The binder covers a surface of helices and neighboring loops on a family 4 glycosyltransferase from Acidobacteriaceae, where aromatic and aliphatic side chains lie among charged ones. Every structure and binding outcome here is a prediction, and nothing has been measured.

Target sequence (possibly one domain of the protein): MGIPSEKVHTIPYGVRLERFQPTGEPPVDRLEILFVGNVGLRKGVPYLLEAFARLRHPNKRLRVVGGMSREFPAVLERLPKEHVEFTGILPQQQVAEIMSRSHLLVLPSVEEGLALVQGQALACGCPVLATTNTGGEDLFHDEVEGFIVPIRDVEALTDRMERIAQDPALQQRLRAAGLERVKHLGGWETYGDRWEKLLQNSLTAKR

Starting minibinder: SAEERRQKRALIATFYRIADLIEPHDPGKAAEARATTDRISDALDNGDEDAFNYEIQNIEDVFNEAL

The predicted pose of the binder on its target:
């Protein structure tokens, strides 16, 4: 008796498991928050920087991995940057290693249909804090493998980072749930079907 | 693997269908989607995994702009 559609896939959601897998764990004596993507306004980086600045933790770091959009350096001058490292673009292997050693990946996008980086983080054992506009609802469930919050909501972002910072049991539970979730995501075909559905819905709603 | 290639071919077919969906709303964006999908298909034909992954990032940007 076969179980259709819920079969485990070897390449879940276009994530290469040989490249994206746990290769380490986050440190116990500091908090490692991660952003991966184009550093700019559409990805909501200013809201993340503000939320991170409000986060109360004695030993915190935010790593921001990716290239900056042309206009962002001027915006960044007026934003909090303490304990923030901007790395620039890194090879995928280094990104996977960083994900494996981060407590939380934050994708605070204002406008984004799907972001493959979320599946990559889950496959590395890194929980995801995403906004409602990132396609996270298709990849994981709020409060199970990570968190889904409204766009532009600095308070919600701060609150979820504080929760994971203060609760090692929550950290472990989210990590384990994400690793299990990735085993049951579909492959490239499922990724394409979700894009098609998203665009069908968006384009018919817009006229 | 053979299964991976089959799934990538199905993905490419879906991306062309998405370009068709975009066309009546934004022909320029549809042309971008098709051109990017052509490059994804070429990368798969050539076994060029780095090019494939690079162009997947590009198609995500194209689709996000079409939303």
């Amino acid at each position: 008796m076969g179980i259709p559609s819920e079969k485990v896939h070897t390449i879940p959601y276009g994530v290469r498991l040989e490249r994206f897998q746990p290769t380490g764990e986050p440190p116990v004596d500091r908090l490692e928050i991660l952003f991966v993507g184009n550093v700019g306004l559409r990805k909501g980086v200013p809201y993340l920087l503000e939320a991170f600045a409000r986060l109360r933790h004695p030993n915190k770091r935010l790593r921001v991995v990716g290239g900056m959009s042309r206009e962002f350096p001027a915006v960044l001058e007026r934003l909090p940057k303490e304990h923030v490292e901007f790395t620039g673009i890194l090879p995928q292997q280094q990104v996977a290693e960083i994900m494996s050693r981060s407590h939380l990946l934050v994708l605070p996008s204002v406008e984004e249909g799907l972001a493959l980086v979320q599946g990559q983080a889950l496959a590395c054992g890194c929980p995801v804090l995403a906004t409602t506009n990132t396609g996270g609802e298709d990849l994981f469930h709020d409060e199970v493998e990570g968190f889904i919050v409204p766009i532009r909501d600095v308070e919600a972002l701060t609150d979820r980072m504080e929760r994971i910072a203060q609760d090692p049991a929550l950290q472990q539970r989210l990590r384990a749930a994400g690793l299990e979730r990735v085993k049951h995501l579909g492959g490239w075909e499922t990724y394409g079907d979700r894009w098609e559905k998203l665009l069908q819905n968006s384009l018919t709603a817009k006229r | 693997s053979a299964e991976e290639r089959r799934q990538k071919r199905a993905l490419i077919a879906t991306f062309y269908r998405i370009a068709d969906l975009i066309e009546p709303h934004d022909p320029g964006k549809a042309a971008e989607a098709r051109a990017t999908t052509d490059r994804i298909s070429d990368a798969l034909d050539n076994g060029d995994e780095d090019a494939f992954n690079y162009e997947i990032q590009n198609i995500e940007d194209v689709f996000n702009e079409a939303l």

The binder meets the target mainly through its first and third helices. Each candidate is made from the working design, the best so far, and compared with it. All mutations are in the binder.

## Candidate 1

What does p.Phe63Asn do in the third helix?

It is expected to leave affinity about the same, so the starting sequence remains the working design. The binder's Phe63 lies against the target's Trp195 and Leu199, while the smaller, polar Asn reaches only Trp195. The binder's Phe15 now also touches Trp195, which may compensate.

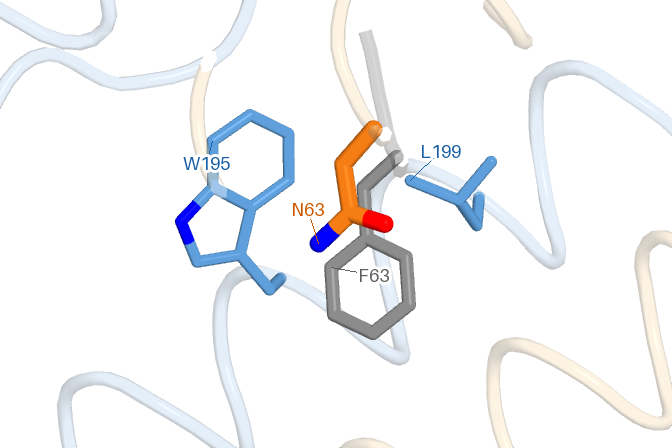
Close-up of p.Phe63Asn near the target's Trp195 and Leu199, with the old side chain gray, the new one orange and target residues blue. These views use one predicted model apiece and draw its polar contacts as dashes; the discussion ignores those that don't recur across predictions.

## Candidate 2

How do p.Gln7Phe, p.Leu11Met and p.His25Asp fare together in the first helix?

They are expected to hurt and are dropped. The binder's Gln7 hydrogen-bonds to the backbone of the target's Trp188, whereas Phe cannot and hardly meets the surface. The binder's Arg6 also loses its salt bridge to the target's Glu189. Met11 adds contact with the target's Tyr191, and Asp25 stays on the target's Leu203. The lost polar contacts may matter, but no mutation is isolated.

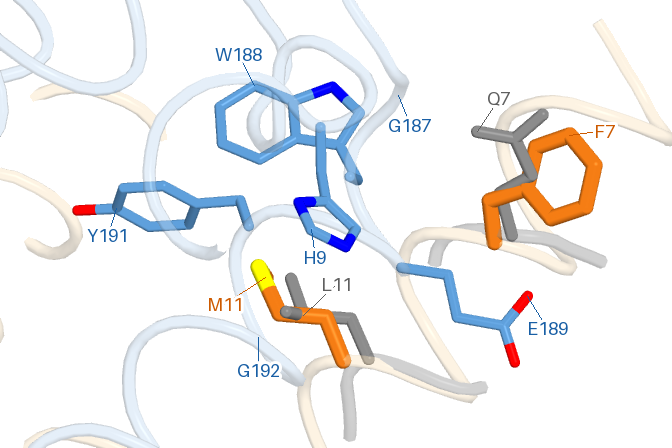
p.Gln7Phe and p.Leu11Met near the target's Trp188, Glu189 and Tyr191.

## Candidate 3

What follows from combining p.Lys8Arg, p.Asn53Tyr and p.Gln57Met?

A large gain in affinity is expected, and all three enter the working design. In the third helix, Asn53 only grazes the target, but Tyr reaches its Arg16, Gln92, Leu116 and Trp188 and hydrogen-bonds to its Gly14 backbone. Met57 settles on the target's Gly37, where Gln had no lasting contact. In the first helix, Arg8 keeps the contact with Trp188, though near the target's like-charged Arg16. Filling unused surface plausibly explains the joint gain.

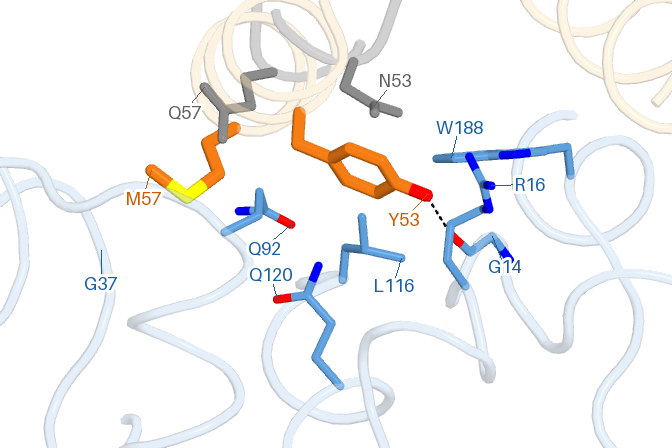
p.Asn53Tyr and p.Gln57Met with the target's Gly14, Arg16, Gly37, Gln92, Leu116 and Trp188.

## Candidate 4

What happens with p.Tyr53Trp, p.Phe63Trp and p.Asn64Asp?

This set is expected to reduce affinity sharply and is discarded. The binder's Trp53 rests on the target's Gln92 and Gln120, giving up the Gly14 hydrogen bond and the packing against Arg16, Leu116 and Trp188. Asp64 puts a negative charge beside the target's Glu112, to which Asn had hydrogen-bonded. Either change could be costly, while Trp63 keeps the partners Phe had.

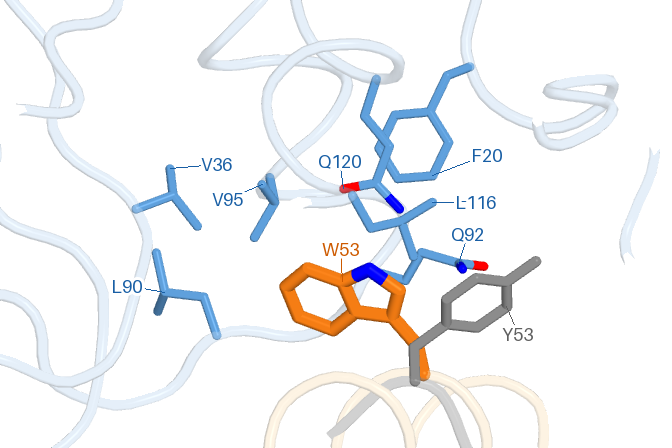
p.Tyr53Trp near the target's Gln92, Leu116 and Gln120.

## Candidate 5

Where do p.Glu4Met, p.Ile18Leu and p.Asn64His leave the binder?

They are expected to reduce affinity, so the working design stands. Early in the first helix, Met4 still touches the target's Ile11 but lacks Glu's hydrogen bond to Trp188. The binder's Leu18 keeps the same partners as Ile, and His64 spreads over the target's loop from Glu111 to Gly113, bonding to its backbone. These contacts single out no cause.

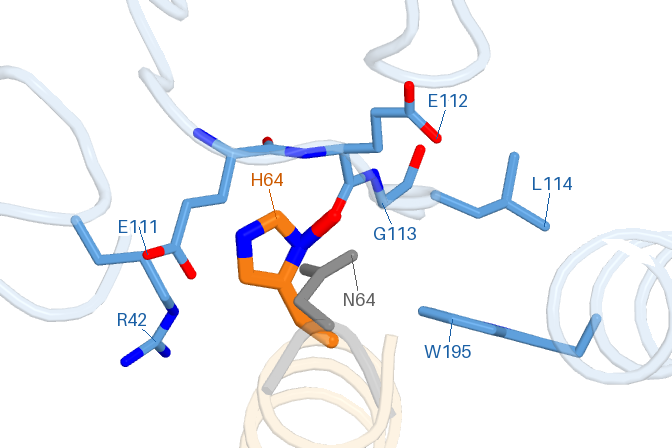
p.Asn64His beside the target's Glu111, Glu112 and Gly113.

## Candidate 6

Does p.His25Glu, at the end of the first helix, make a difference?

It is expected neither to help nor to hurt appreciably, and His stays. Both side chains lean on the target's Leu203, suggesting that this peripheral contact does not require a ring.

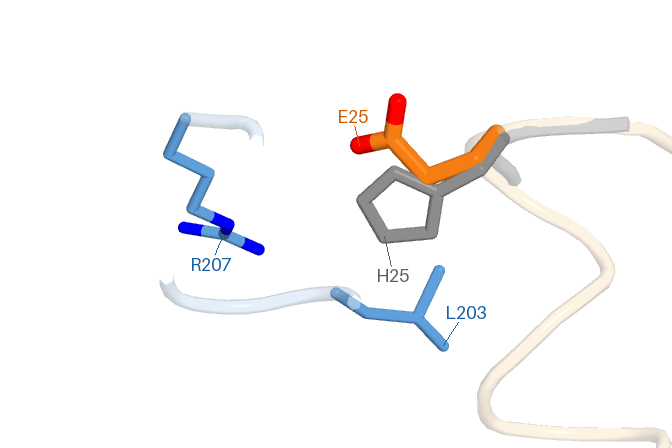
p.His25Glu near the target's Leu203 and Arg207.

## Candidate 7

What is the effect of p.Leu11Phe, p.Asp61Lys and p.Phe63Leu?

The combination is expected to hurt badly and is set aside. From the third helix, Asp61 forms salt bridges with the target's Arg42 and Lys43 and a hydrogen bond with its Asn38. Lys loses them all, and reversing the charge at this positive patch is the likeliest cause. The binder's Phe11 and Leu63 keep their predecessors' partners, although its Gln7 comes away from the target's Trp188.

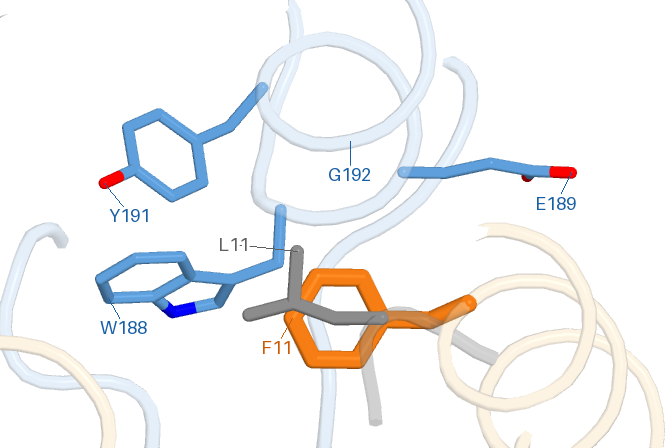
p.Leu11Phe with the target's Trp188 and Tyr191.

## Candidate 8

How does p.Tyr53Met perform alone?

Affinity is expected to fall, so Tyr is retained. Met still touches the target's Gln92 and Trp188, but misses its Arg16 and Leu116 and has no hydroxyl for the Gly14 backbone. This isolated change suggests that the site rewards a broad ring with a polar tip.

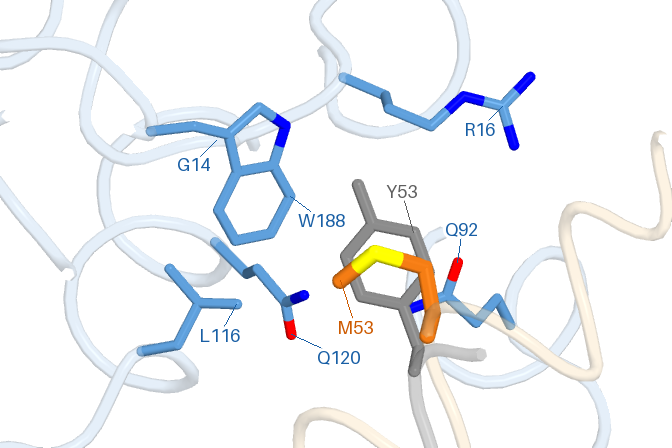
p.Tyr53Met among the target's Gly14, Arg16, Gln92, Leu116 and Trp188.

## Candidate 9

What comes of p.Arg8Leu, p.Phe15Ala and p.Arg17Tyr in the first helix?

Together they are expected to hurt, and none is kept. Leu8 stays on the target's Trp188 and removes the positive charge near its Arg16. However, Ala15 loses Phe's light contact with the target's Tyr191 and Trp195, and Tyr17 merely rests on the target's Glu196, where Arg formed a salt bridge. Those losses may outweigh any relief from repulsion.

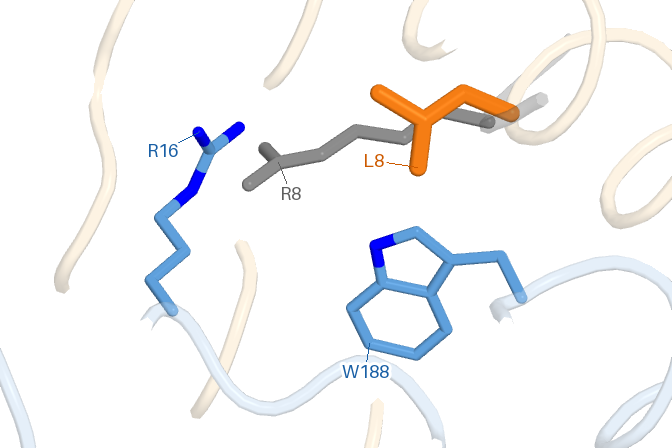
p.Arg8Leu near the target's Arg16 and Trp188.

## Candidate 10

What does p.Glu3Arg do near the binder's amino terminus?

It is expected to enhance affinity and joins the working design. Neither side chain holds a steady contact with the target. Elsewhere, the binder's Asn58 gains a hydrogen bond to the target's Asn38, while several first-helix contacts disappear, including the salt bridge to the target's Glu189. The contacts do not explain this result.

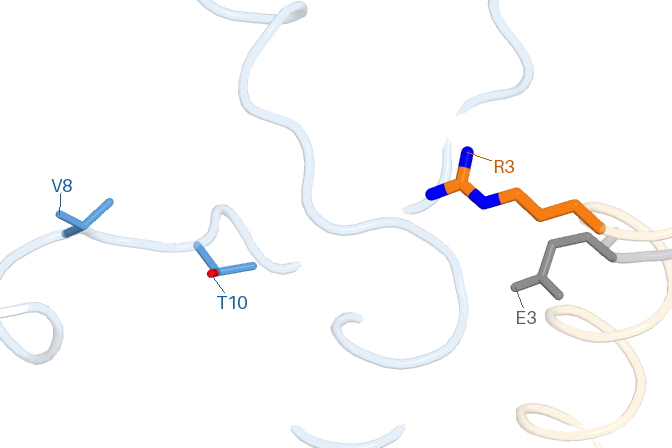
p.Glu3Arg with the target's Val8 and Thr10.

## Candidate 11

And what about p.Glu4Gln, one position along?

This mutation is expected to hurt, so Glu remains. Glu hydrogen-bonds to the target's Trp188, whereas the neutral Gln lies against its Ile11. The lost bond or charge may contribute, but contacts also shift elsewhere in both directions, leaving the reason uncertain.

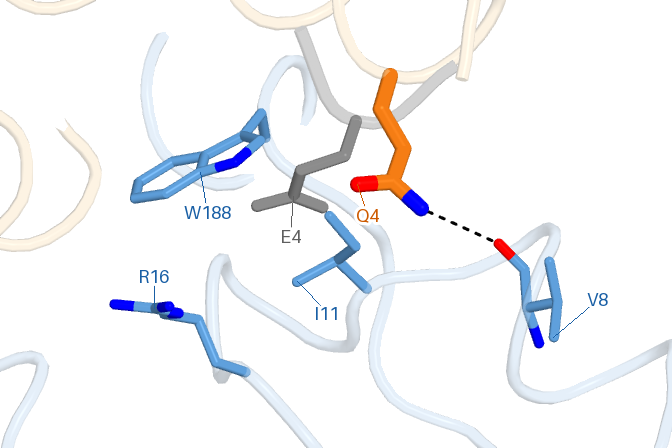
p.Glu4Gln near the target's Ile11, Arg16 and Trp188.

## Candidate 12

How does the binder respond to p.Arg8Met?

Essentially no change in affinity is expected, and Arg stays. Met keeps the packing on the target's Trp188 without placing a like charge near its Arg16. The binder's Glu4 trades its hydrogen bond to Trp188 for a salt bridge to Arg16. Position 8 seems to contribute through its long side chain more than its charge.

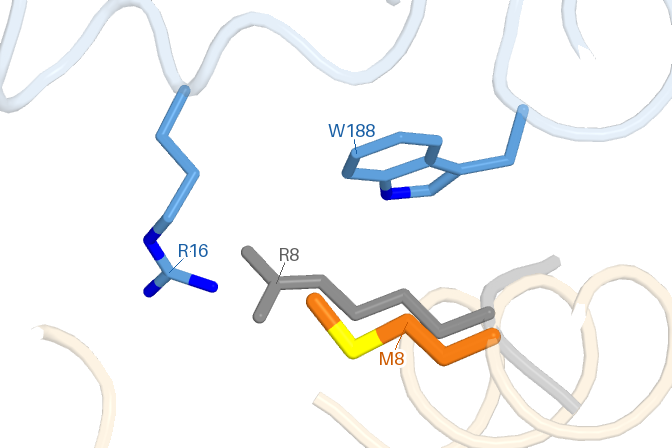
p.Arg8Met beside the target's Arg16 and Trp188.

## Candidate 13

What results from p.Thr14Ser, p.Arg17Gln and p.Glu49Arg?

They are expected to reduce affinity greatly and are rejected. The binder's Thr14 sits on the target's Gly192 and Glu196, and its Arg17 pairs with Glu196, but Ser and Gln only brush that glutamate. In the third helix, Arg49 forms a salt bridge to the target's Glu18 in place of Glu49's bridge to Arg16. The new pairing apparently cannot cover the combined losses.

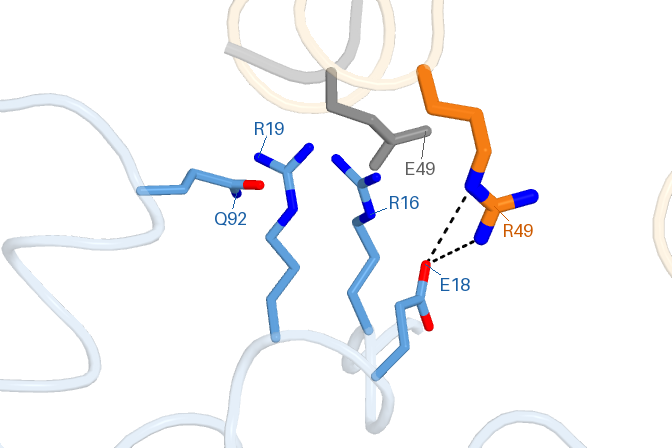
p.Glu49Arg among the target's Arg16, Glu18 and Arg19.

## Candidate 14

What does p.Asn64Ser do late in the third helix?

It is expected to help and is carried forward. Asn lies against the target's Arg42 and Glu112 and hydrogen-bonds to its Gly113 backbone. Ser keeps that bond and makes one to Glu112. Since Asn also bonded to Glu112 in an earlier working design, the advantage may lie in how comfortably a small hydroxyl fits this loop.

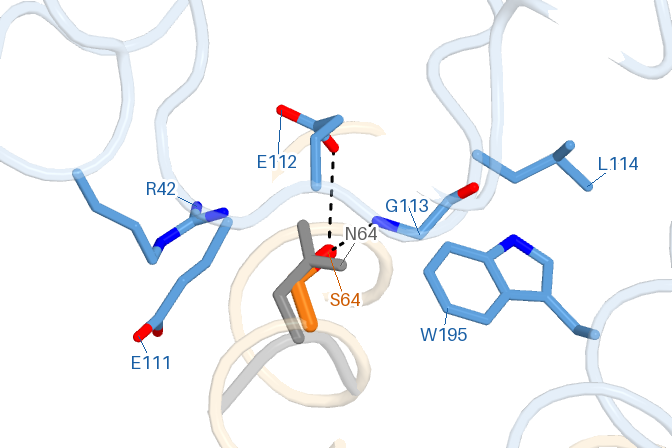
p.Asn64Ser with the target's Arg42, Glu112 and Gly113.

## Candidate 15

How do p.Glu4Lys, p.Arg8Tyr and p.Phe52Leu work out?

Lower affinity is expected, and the working design is unchanged. The binder's Lys4 leaves the target's Ile11 and only skims its Glu18. Tyr8 stays on the target's Trp188, but Leu52, in the third helix, loses the contact Phe made with that ring. Thinner packing around Trp188 may be part of the cost.

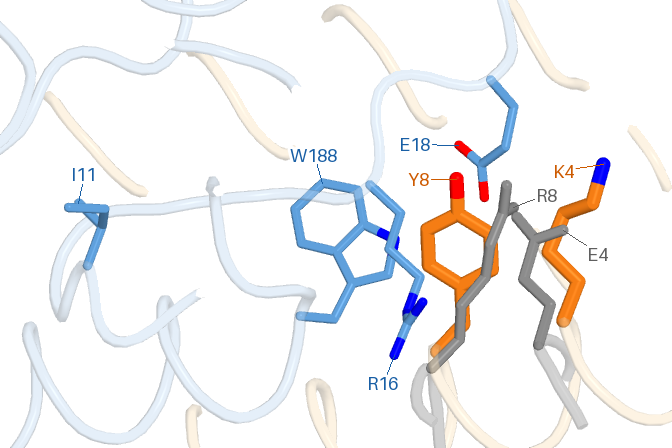
p.Glu4Lys and p.Arg8Tyr near the target's Ile11, Glu18 and Trp188.

## Candidate 16

What is the outcome of p.Leu11Gln on its own?

It is expected to hurt severely, so Leu is kept. Leu nestles against the target's Trp188 and Tyr191. Gln retains Trp188 and hydrogen-bonds to the target's Gly192 backbone, but loses Tyr191, and the binder's Thr14 slips off the target's Glu196. A polar amide probably pays a price for burial among these rings that the new bond cannot repay.

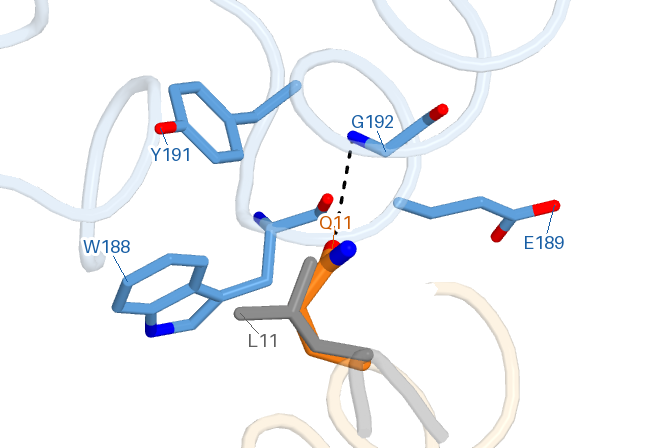
p.Leu11Gln with the target's Trp188, Tyr191 and Gly192.

## Candidate 17

What do p.Phe15Trp, p.Tyr53Asn and p.Ala66Lys do together?

A steep drop in affinity is expected, and they are not adopted. The binder's Trp15 packs more fully against the target's Tyr191, Gly192 and Trp195. Asn53, however, bonds to the target's Gln92 and Gln120 while abandoning Gly14, Arg16, Leu116 and Trp188. Lys66 lacks the backbone hydrogen bond Ala made to the target's Lys206. Given candidate 8, losing Tyr53 probably contributes.

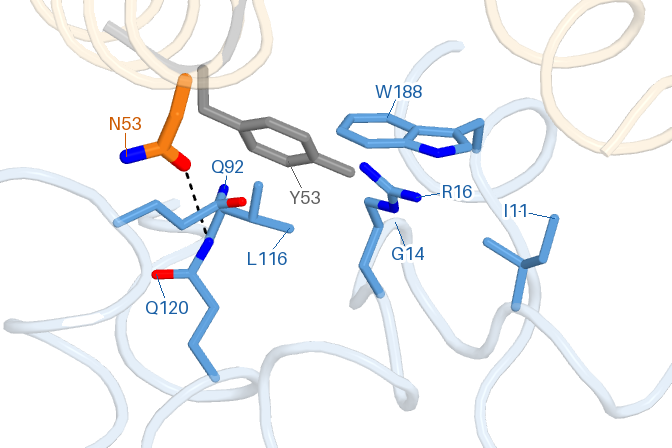
p.Tyr53Asn among the target's Gly14, Arg16, Gln92, Gln120 and Trp188.

## The resulting design

Candidate 14 is the best overall, carrying p.Glu3Arg, p.Lys8Arg, p.Asn53Tyr, p.Gln57Met and p.Asn64Ser. It is expected to bind far better than the starting design, and its interface is predicted with confidence.

Final sequence: SARERRQRRALIATFYRIADLIEPHDPGKAAEARATTDRISDALDNGDEDAFYYEIMNIEDVFSEAL

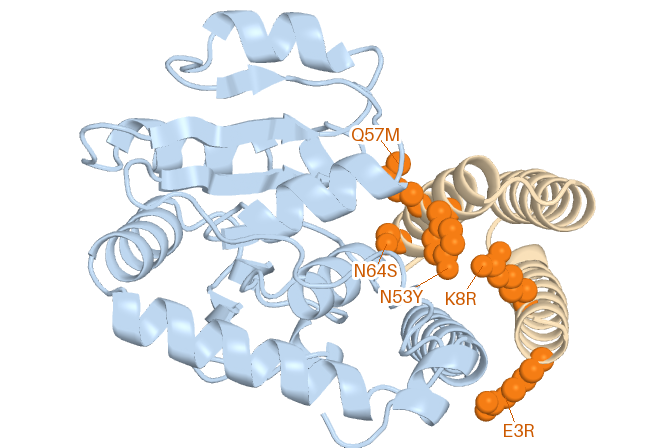
The final complex, with the target pale blue, the binder pale orange and side chains that differ from the start as orange spheres.

## What this target wants

The predictions favor nonpolar cover for the target's Trp188, Tyr191, Trp195 and Leu199, supplied by binder residues including Leu11, Ile18, Phe52 and Ile56. Single mutations most clearly support the binder's Leu11 over a polar amide, Tyr53 with its ring and hydroxyl, and the small Ser64 at the target's Glu112 loop. They also favor Arg3 and Glu4, for unclear reasons. Binder positions 8, 25 and 63 tolerate at least some substitution.

Evidence from combined mutations is less certain, but favors Met57 on the target's Gly37 and complementary charges around the core: the binder's Asp61 facing Arg42 and Lys43, its Arg17 facing Glu196, and its Glu49 facing Arg16. The predictions argue against breaking those pairs, placing an acid at binder position 64, or trading hydrophobic packing for an extra hydrogen bond.